The target was a Rieske 2Fe-2S domain-containing protein from Streptomyces.

Target sequence: MSDDLRWVAVLADEELLEGELLDVETDGRRVMLVRLIDGPVKAFQANCPHQGSLLADGEWDMEENILICPSHLWEFDLTNGRGINPSNCRLREYPVRLNGRHLDVALPDETGMTSR

Starting nanobody, numbered sequentially along the chain: QVQLVESGGGVVQPGRSLRLSCAASGSTFGISTMGWYRQAPGKQRELVASIRVGSGSTNYADSVKGRFTISRDNSKNTMYLQMNSLKPEDTAVYYCYALQRSEGGRRKAKIKIYWGQGTQVTVSS

Computed backbone of the complex, before any changes:
Amino acid sequence: MSDDLRWVAVLADEELLEGELLDVETDGRRVMLVRLIDGPVKAFQANCPHQGSLLADGEWDMEENILICPSHLWEFDLTNGRGINPSNCRLREYPVRLNGRHLDVALPDETGMTSR
Amino acid sequence: QVQLVESGGGVVQPGRSLRLSCAASGSTFGISTMGWYRQAPGKQRELVASIRVGSGSTNYADSVKGRFTISRDNSKNTMYLQMNSLKPEDTAVYYCYALQRSEGGRRKAKIKIYWGQGTQVTVSS
Repeated sequence: MSDDLRWVAVLADEELLEGELLDVETDGRRVMLVRLIDGPVKAFQANCPHQGSLLADGEWDMEENILICPSHLWEFDLTNGRGINPSNCRLREYPVRLNGRHLDVALPDETGMTSR
Repeated sequence: QVQLVESGGGVVQPGRSLRLSCAASGSTFGISTMGWYRQAPGKQRELVASIRVGSGSTNYADSVKGRFTISRDNSKNTMYLQMNSLKPEDTAVYYCYALQRSEGGRRKAKIKIYWGQGTQVTVSS
């Protein structure tokens, strides 16, 4: 099974503000982007691993960098994607790069999406 | 909801020029960035150039700086890529893309990215 990631242009760097959560849909794929306060841009799977709620609709505790899923209040550490409550889960994280003034995210091929 | 149609591709000799066009139609409100990616056989899709709709700010891949110019005609919802001094390594399918931004709540936004069907550019002697 190929799990090759492909760089996908997402948006200009200036379009993602510090403290902003973005729900991004491109080419049949969906990703959550965030720019941490005084920190880097992070890219994670868009859907909560519990029941698939959109994580970008959740609440971000900026002091602790905890994202709280809107449906059943599962908590995730936005610095690394690890589950906090419950602790035995995690979000898939995707590579991010700055290409000039444009943010790219490495995402799986639409037709070769990972089975899980 | 947004449709992108590229045109202007073709076969040219090295050193010549081509101008690509991309027309956007449909529900175009909220498009904030348009641009071009290209993909050669066996390679990953790479950014060529982008332009912000409001400010007109541009971004170019290093490999095309000084040779390619992106521009936009706001009155026609049409974006252009002027490609001068073409080289064989510019051979690829060129894809127009558009980024549409809408509000998703306080400090939240929804982003949808649209892609055109692609237009082939072939640079060969």

All structures and binding effects here were computed, not measured.

## Step 1: Lys108Arg

As a result of Lys108Arg, predicted affinity was neither gained nor lost. In the binder's CDR3, lysine lay against target Leu21 and hydrogen-bonded to the backbone of Asp57 and Gly58. Arginine did much the same, with Ala56 replacing Asp57, so the two hydrogen-bond donors seemed interchangeable. The starting design remained the running best.

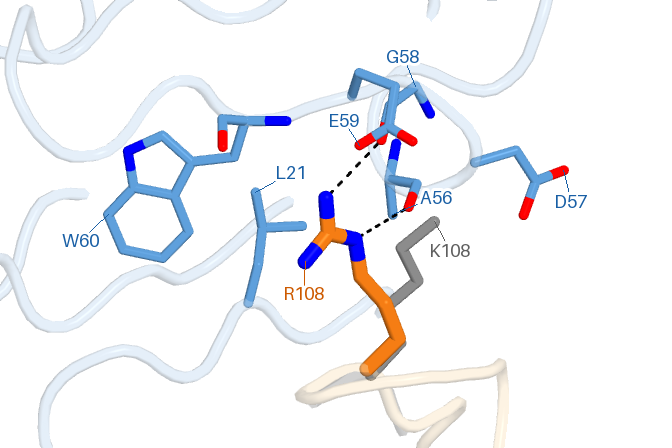
Lys108Arg, with the old side chain gray, the new one orange, and target residues including Leu21, Ala56, Asp57 and Gly58 blue. Each close-up shows one of several predicted models, with close polar atoms joined by dashes; a bond that most other predictions lack is treated as absent in the text.

## Step 2: Arg107Val

The Arg107Val substitution sharply reduced predicted affinity. This CDR3 arginine had paired its backbone with target Leu21, hydrogen-bonded to the Gly19 backbone and rested on Met62. The variant could not be placed reliably on the target, leaving it unclear whether removing arginine or introducing valine did the harm. Arginine stayed.

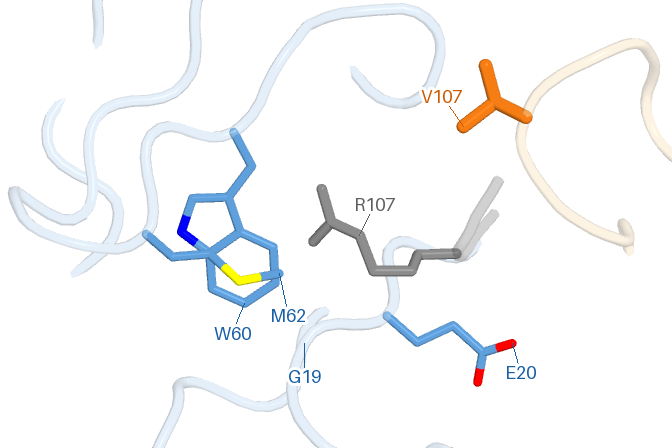
Arg107Val laid onto the earlier design's pose, beside target Gly19, Glu20, Trp60 and Met62.

## Step 3: Tyr97Thr and Lys110Arg

Consider Tyr97Thr with Lys110Arg, both in CDR3. Relative to the running best, modelled affinity was raised, and the pair was carried forward. Tyr97 had only grazed target His102, and threonine made no lasting contact. Lys110 had formed salt bridges with target Asp23 and Asp57, while arginine retained Asp57.

Elsewhere, binder Lys112 gained a salt bridge with target Glu25, binder Ile111 replaced Leu99 against target Leu11, and binder Lys108 left target Leu21. This rearrangement may have supplied the benefit, but neither substitution was tested alone.

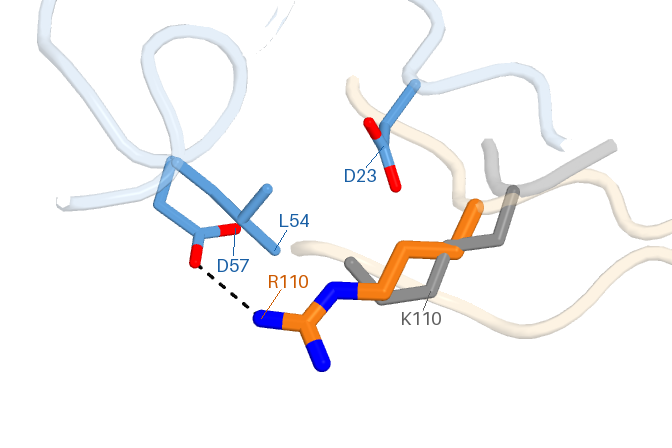
Lys110Arg with target Asp23, Leu54 and Asp57.

## Step 4: Thr33Ser

The computed effect of Thr33Ser on binding was neutral. The CDR1 threonine hydrogen-bonded to target Glu15, which serine only brushed, while binder Asn59 settled against target Arg101. The hydrogen bond was perhaps worth little, or its loss was offset. Threonine was retained.

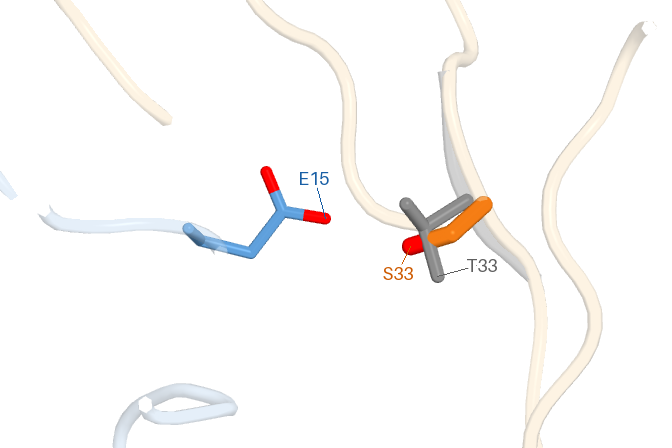
Thr33Ser beside target Glu15.

## Step 5: Arg101Asn

Per the model, Arg101Asn in the binder probably impaired recognition severely, and it was dropped. This CDR3 arginine had formed salt bridges with target Glu15 and Glu20 and hydrogen-bonded to the Glu15 backbone. No dependable complex emerged for the variant. A short, neutral amide presumably lacked the reach and charge for this acidic patch.

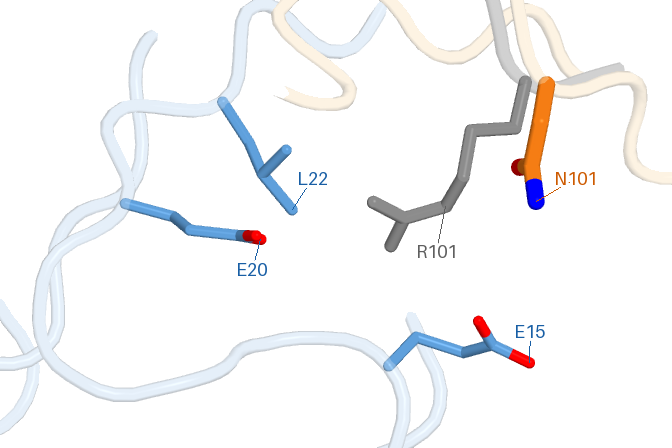
Binder Arg101Asn with target Glu15, Glu20 and Leu22.

## Step 6: Asn59Glu

As a result of Asn59Glu in CDR2, some predicted affinity was lost, so asparagine stayed. It had made only glancing contact with target Arg101. Glutamate formed a salt bridge there but also approached target Glu14, and that repulsion may have outweighed the attraction. Binder Gln44 and Ile111 also lost their packing against target Trp7 and Leu11, respectively.

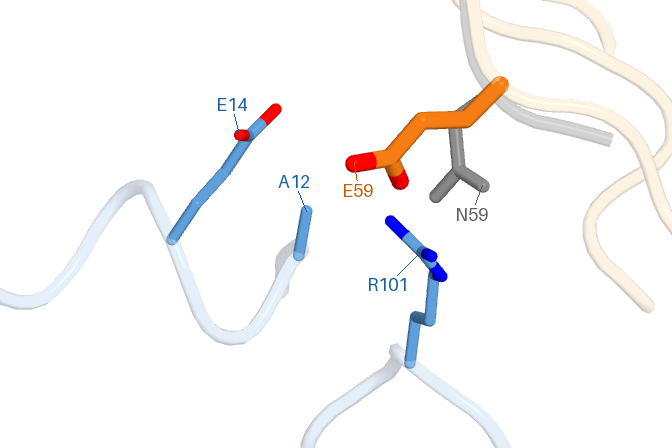
Asn59Glu with target Ala12, Glu14 and Arg101.

## Step 7: Ile113Asn

The Ile113Asn substitution reduced modelled affinity and was not kept. Both residues at this CDR3 position paired with the backbone of target Glu25 and lay against Thr26, and asparagine added a hydrogen bond to the Val10 backbone. However, binder Arg52 and Lys112 lost their respective salt bridges to target Glu14 and Glu25, and binder Ile111 left target Leu11. The local gain apparently came at a greater cost elsewhere.

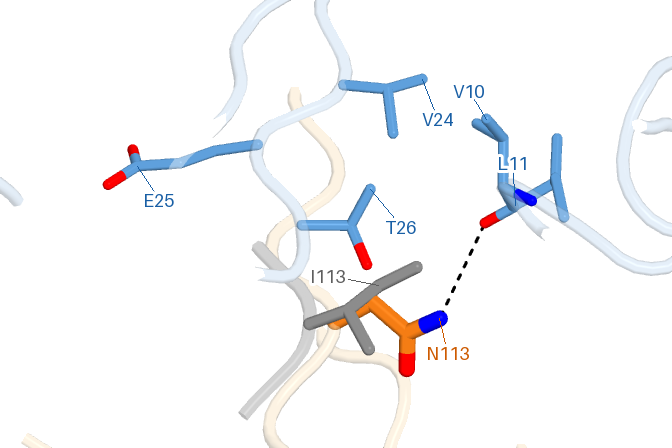
Ile113Asn with target Val10, Leu11, Glu25 and Thr26.

## Step 8: Lys108Gln

With Lys108Gln, predicted affinity was raised relative to the running best, and the substitution was adopted. Lysine had leaned on target Asp57 and bonded to the Asp57 and Gly58 backbone. Glutamine restored packing against target Leu21 and bonded to the Ala56 and Gly58 backbone, although binder Gln44 lost contact with target Trp7.

Backbone groups can be satisfied without a charge, so a neutral amide may have suited a site beside leucine. Arginine had made similar contacts in step 1 without benefit, so contacts alone did not explain the gain.

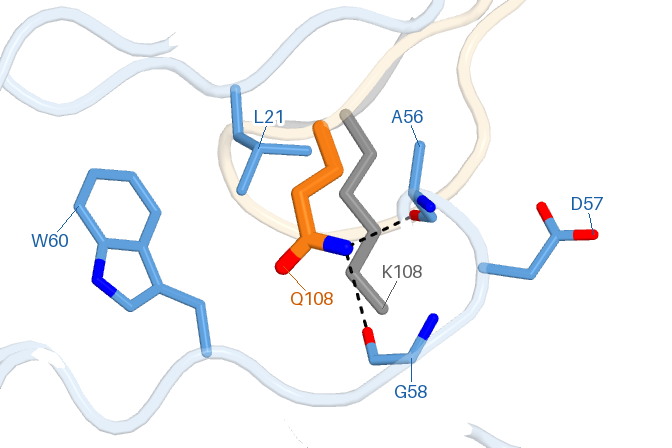
Lys108Gln with target Leu21, Ala56, Asp57 and Gly58.

## Step 9: Asn59Phe and Arg107Trp

The predicted effect of Asn59Phe with Arg107Trp on binding was strongly detrimental, and both were discarded. Asn59 had by now formed a hydrogen bond to target Arg101, which phenylalanine exchanged for packing. Tryptophan preserved the backbone pairing with target Leu21 and spread beyond Met62 onto Leu21, Glu59 and Trp60.

Meanwhile, binder Gln108 and Arg110 came away from target Leu21 and Leu54, respectively, and binder Glu103 approached the like-charged target Glu20. The bulky indole may have displaced the loop, though its share of the loss was not isolated.

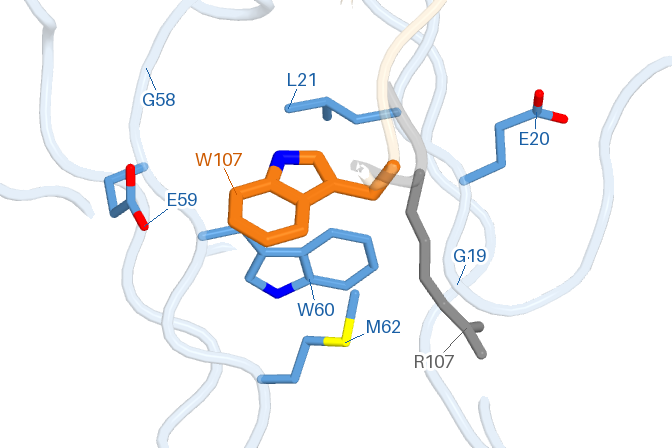
Arg107Trp with target Leu21, Glu59, Trp60 and Met62.

## Step 10: Asn59Glu, Leu99Trp and Arg107Leu

Per the model, combining Asn59Glu, Leu99Trp and Arg107Leu probably impaired recognition greatly. The original residues had contacted target Arg101, Glu15, and Leu21 and Met62, respectively. Without a trustworthy structure for the variant, the cause could not be traced, although Asn59Glu had already been unfavorable alone. None was kept.

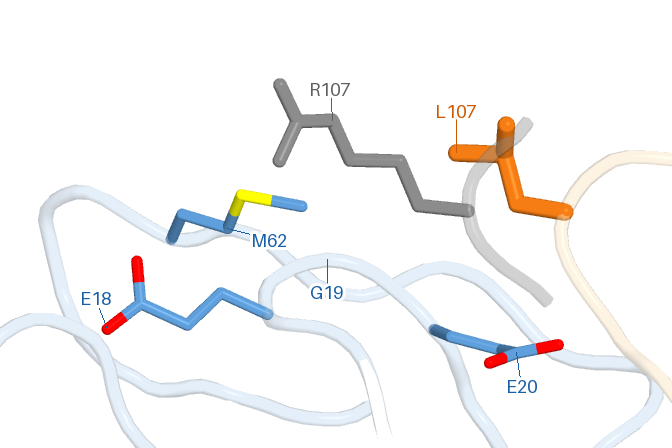
Arg107Leu with target Glu18, Gly19, Glu20 and Met62.

## Step 11: Thr33Asn, Gln108Arg and Ala109Val

As a result of Thr33Asn, Gln108Arg and Ala109Val, much of the expected affinity was lost, and the running best stood. Thr33 had bonded to target Glu15, Gln108 to the target's Ala56 and Gly58 backbone, and Ala109 had paired backbones with target Leu21 and Asp23. Valine might have crowded that close CDR3 pairing, but the variant's placement was too uncertain to separate this from the other changes.

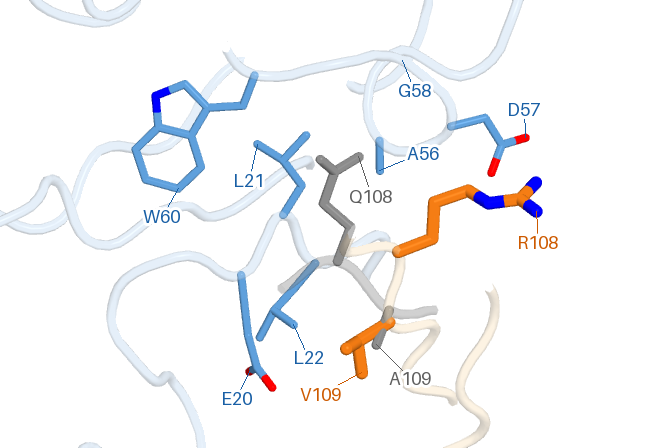
Gln108Arg and Ala109Val with target Leu21, Leu22, Ala56 and Gly58.

## Step 12: Val53Thr, Ser55Thr and Gly104Leu

The Val53Thr, Ser55Thr and Gly104Leu substitutions together enhanced predicted affinity and gave the new running best. CDR2 positions 53 and 55 had no persistent target contact before or after. In CDR3, leucine reached target Ala56, where glycine had offered no stable contact. Binder Arg110 also gained a salt bridge to target Asp23 while leaving Leu54. Added hydrophobic packing was a plausible contributor, but the credit belonged to the set.

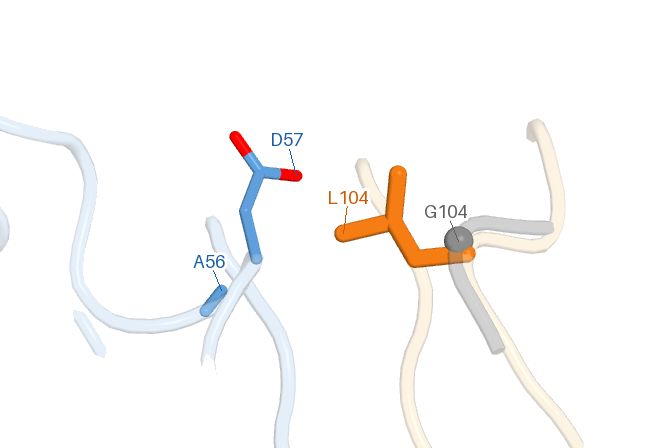
Gly104Leu beside target Ala56 and Asp57.

## Step 13: Arg52Lys and Ile111Val

Consider Arg52Lys with Ile111Val. Computed affinity was neither raised nor lowered, so the running best was unchanged. In CDR2, lysine kept the salt bridge to target Glu15 but not Glu14. In CDR3, valine lost target Leu11 while preserving the packing against Leu22 and Val24 and the backbone pairing with Asp23 and Glu25. Conserving charge and aliphatic character seemed sufficient.

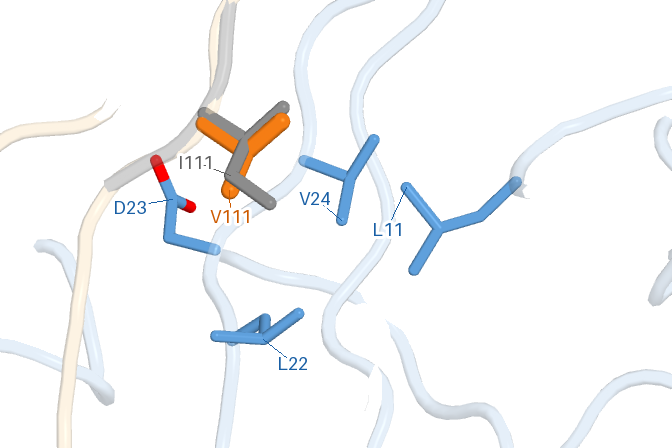
Ile111Val with target Leu11, Leu22, Asp23 and Val24.

## Step 14: Asn59Tyr and Ile111Tyr

The modelled effect of Asn59Tyr with Ile111Tyr on binding was detrimental, and the pair was set aside. Tyr59 lay against target Arg101 instead of hydrogen-bonding to it. Tyr111 kept isoleucine's contacts and added packing and hydrogen bonds with target Glu15, but binder Lys112 lost its salt bridge to target Glu25. Either loss, or the burden of fitting larger rings, could have outweighed the additions.

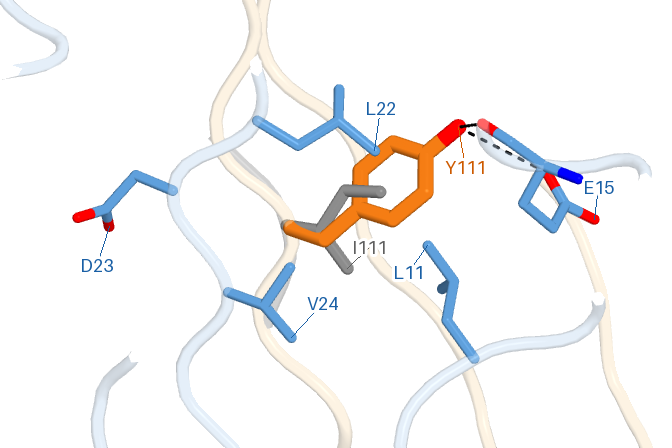
Ile111Tyr with target Leu11, Glu15, Leu22 and Val24.

## Step 15: Ser57Ala and Arg107Gly

Per the model, Ser57Ala with Arg107Gly probably left recognition intact, and neither was carried forward. CDR2 position 57 had no sustained target contact either way. Gly107 gave up target Met62 but held the backbone pairing with Leu21. Binder Arg106 gained a salt bridge to target Glu59, and binder Gln108 bonded to the target's Trp60 backbone.

Arginine thus appeared dispensable at 107, perhaps because its neighbors compensated. The earlier losses involving this position may instead have reflected a poor fit of hydrophobic side chains.

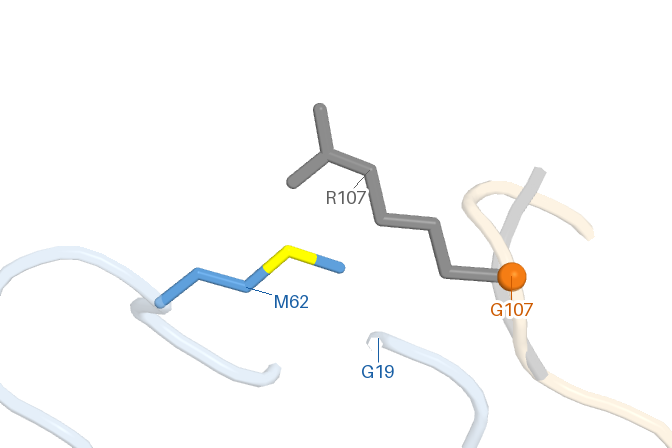
Arg107Gly with target Gly19 and Met62.

## Step 16: Thr33Asn and Leu99Trp

As a result of Thr33Asn and Leu99Trp, predicted affinity fell, and both were dropped. Asparagine maintained threonine's hydrogen bond to target Glu15. In CDR3, tryptophan lay against target Leu11 where leucine had met Glu15, and binder Ile111 lost contact with target Val24. Crowding of the hydrophobic patch by the larger ring was a possible cause, though it was not isolated.

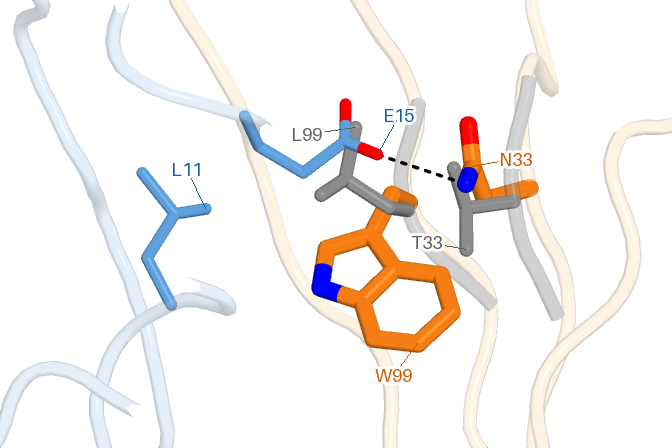
Leu99Trp and Thr33Asn with target Leu11 and Glu15.

## Step 17: Arg101Asn and Gln108Ser

The Arg101Asn and Gln108Ser substitutions greatly reduced predicted affinity and were not adopted. Binder position 101 lost its salt bridge to target Glu20 and found no stable replacement. Serine retained the contacts with target Leu21 and Ala56 but not Gly58. Binder Arg110 and Lys112 also lost salt bridges to target Asp57 and Glu25, respectively.

New contacts from binder Arg52 to the target's Glu14 backbone and from binder Leu104 to target Leu54 evidently did not compensate. Given step 5, Arg101Asn was the likelier main cause.

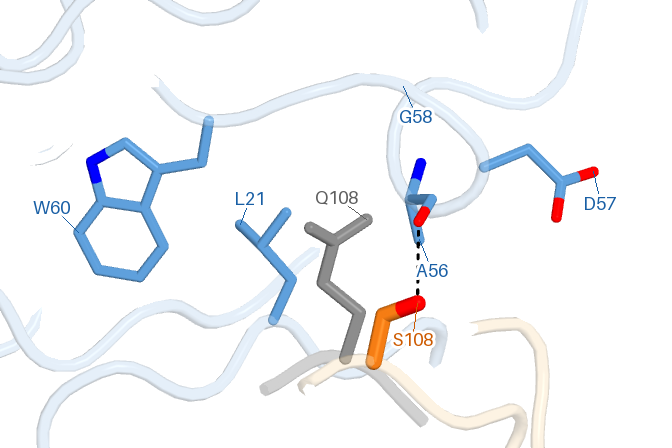
Gln108Ser with target Leu21, Ala56, Asp57 and Gly58.

## What the predictions favored

The overall best design came from step 12 and was predicted to bind far better than the start. It carried Val53Thr, Ser55Thr, Tyr97Thr, Gly104Leu, Lys108Gln and Lys110Arg.

Final sequence: QVQLVESGGGVVQPGRSLRLSCAASGSTFGISTMGWYRQAPGKQRELVASIRTGTGSTNYADSVKGRFTISRDNSKNTMYLQMNSLKPEDTAVYYCTALQRSELGRRQARIKIYWGQGTQVTVSS

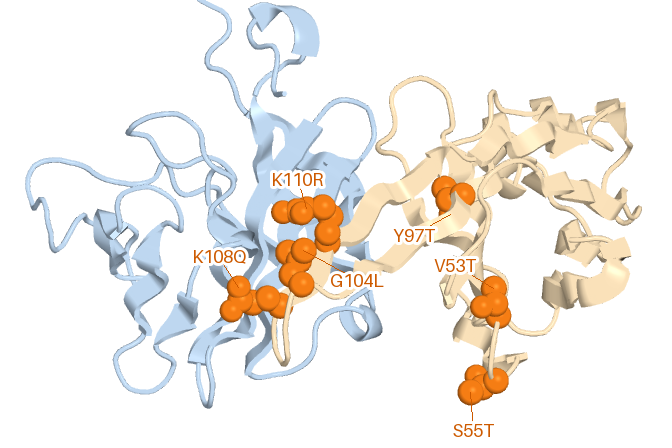
The final complex, with the target pale blue, the binder pale orange and the side chains that differ from the start as orange spheres.

The predictions favored a CDR3 whose residues 107, 109, 111 and 113 paired backbones with the target strand from Leu21 to Glu25. Along it, they favored isoleucine or valine at 111, against target Leu22 and Val24, and isoleucine over asparagine at 113.

Around that strand, they favored positive side chains facing the target's acids. The clearest case was binder Arg101 at target Glu20, accompanied by binder Arg110, Lys112 and a basic residue at 52. Neutral amides suited binder positions 59 and 108, either threonine or serine served at 33, and leucine at 104 possibly added useful packing.

They disfavored asparagine at binder 101, an acid at 59 near target Glu14, and valine at 107. Combinations that put aromatic rings at binder 59, 99, 107 or 111, leucine at 107 or valine at 109 also fared worse, in some cases despite adding contacts.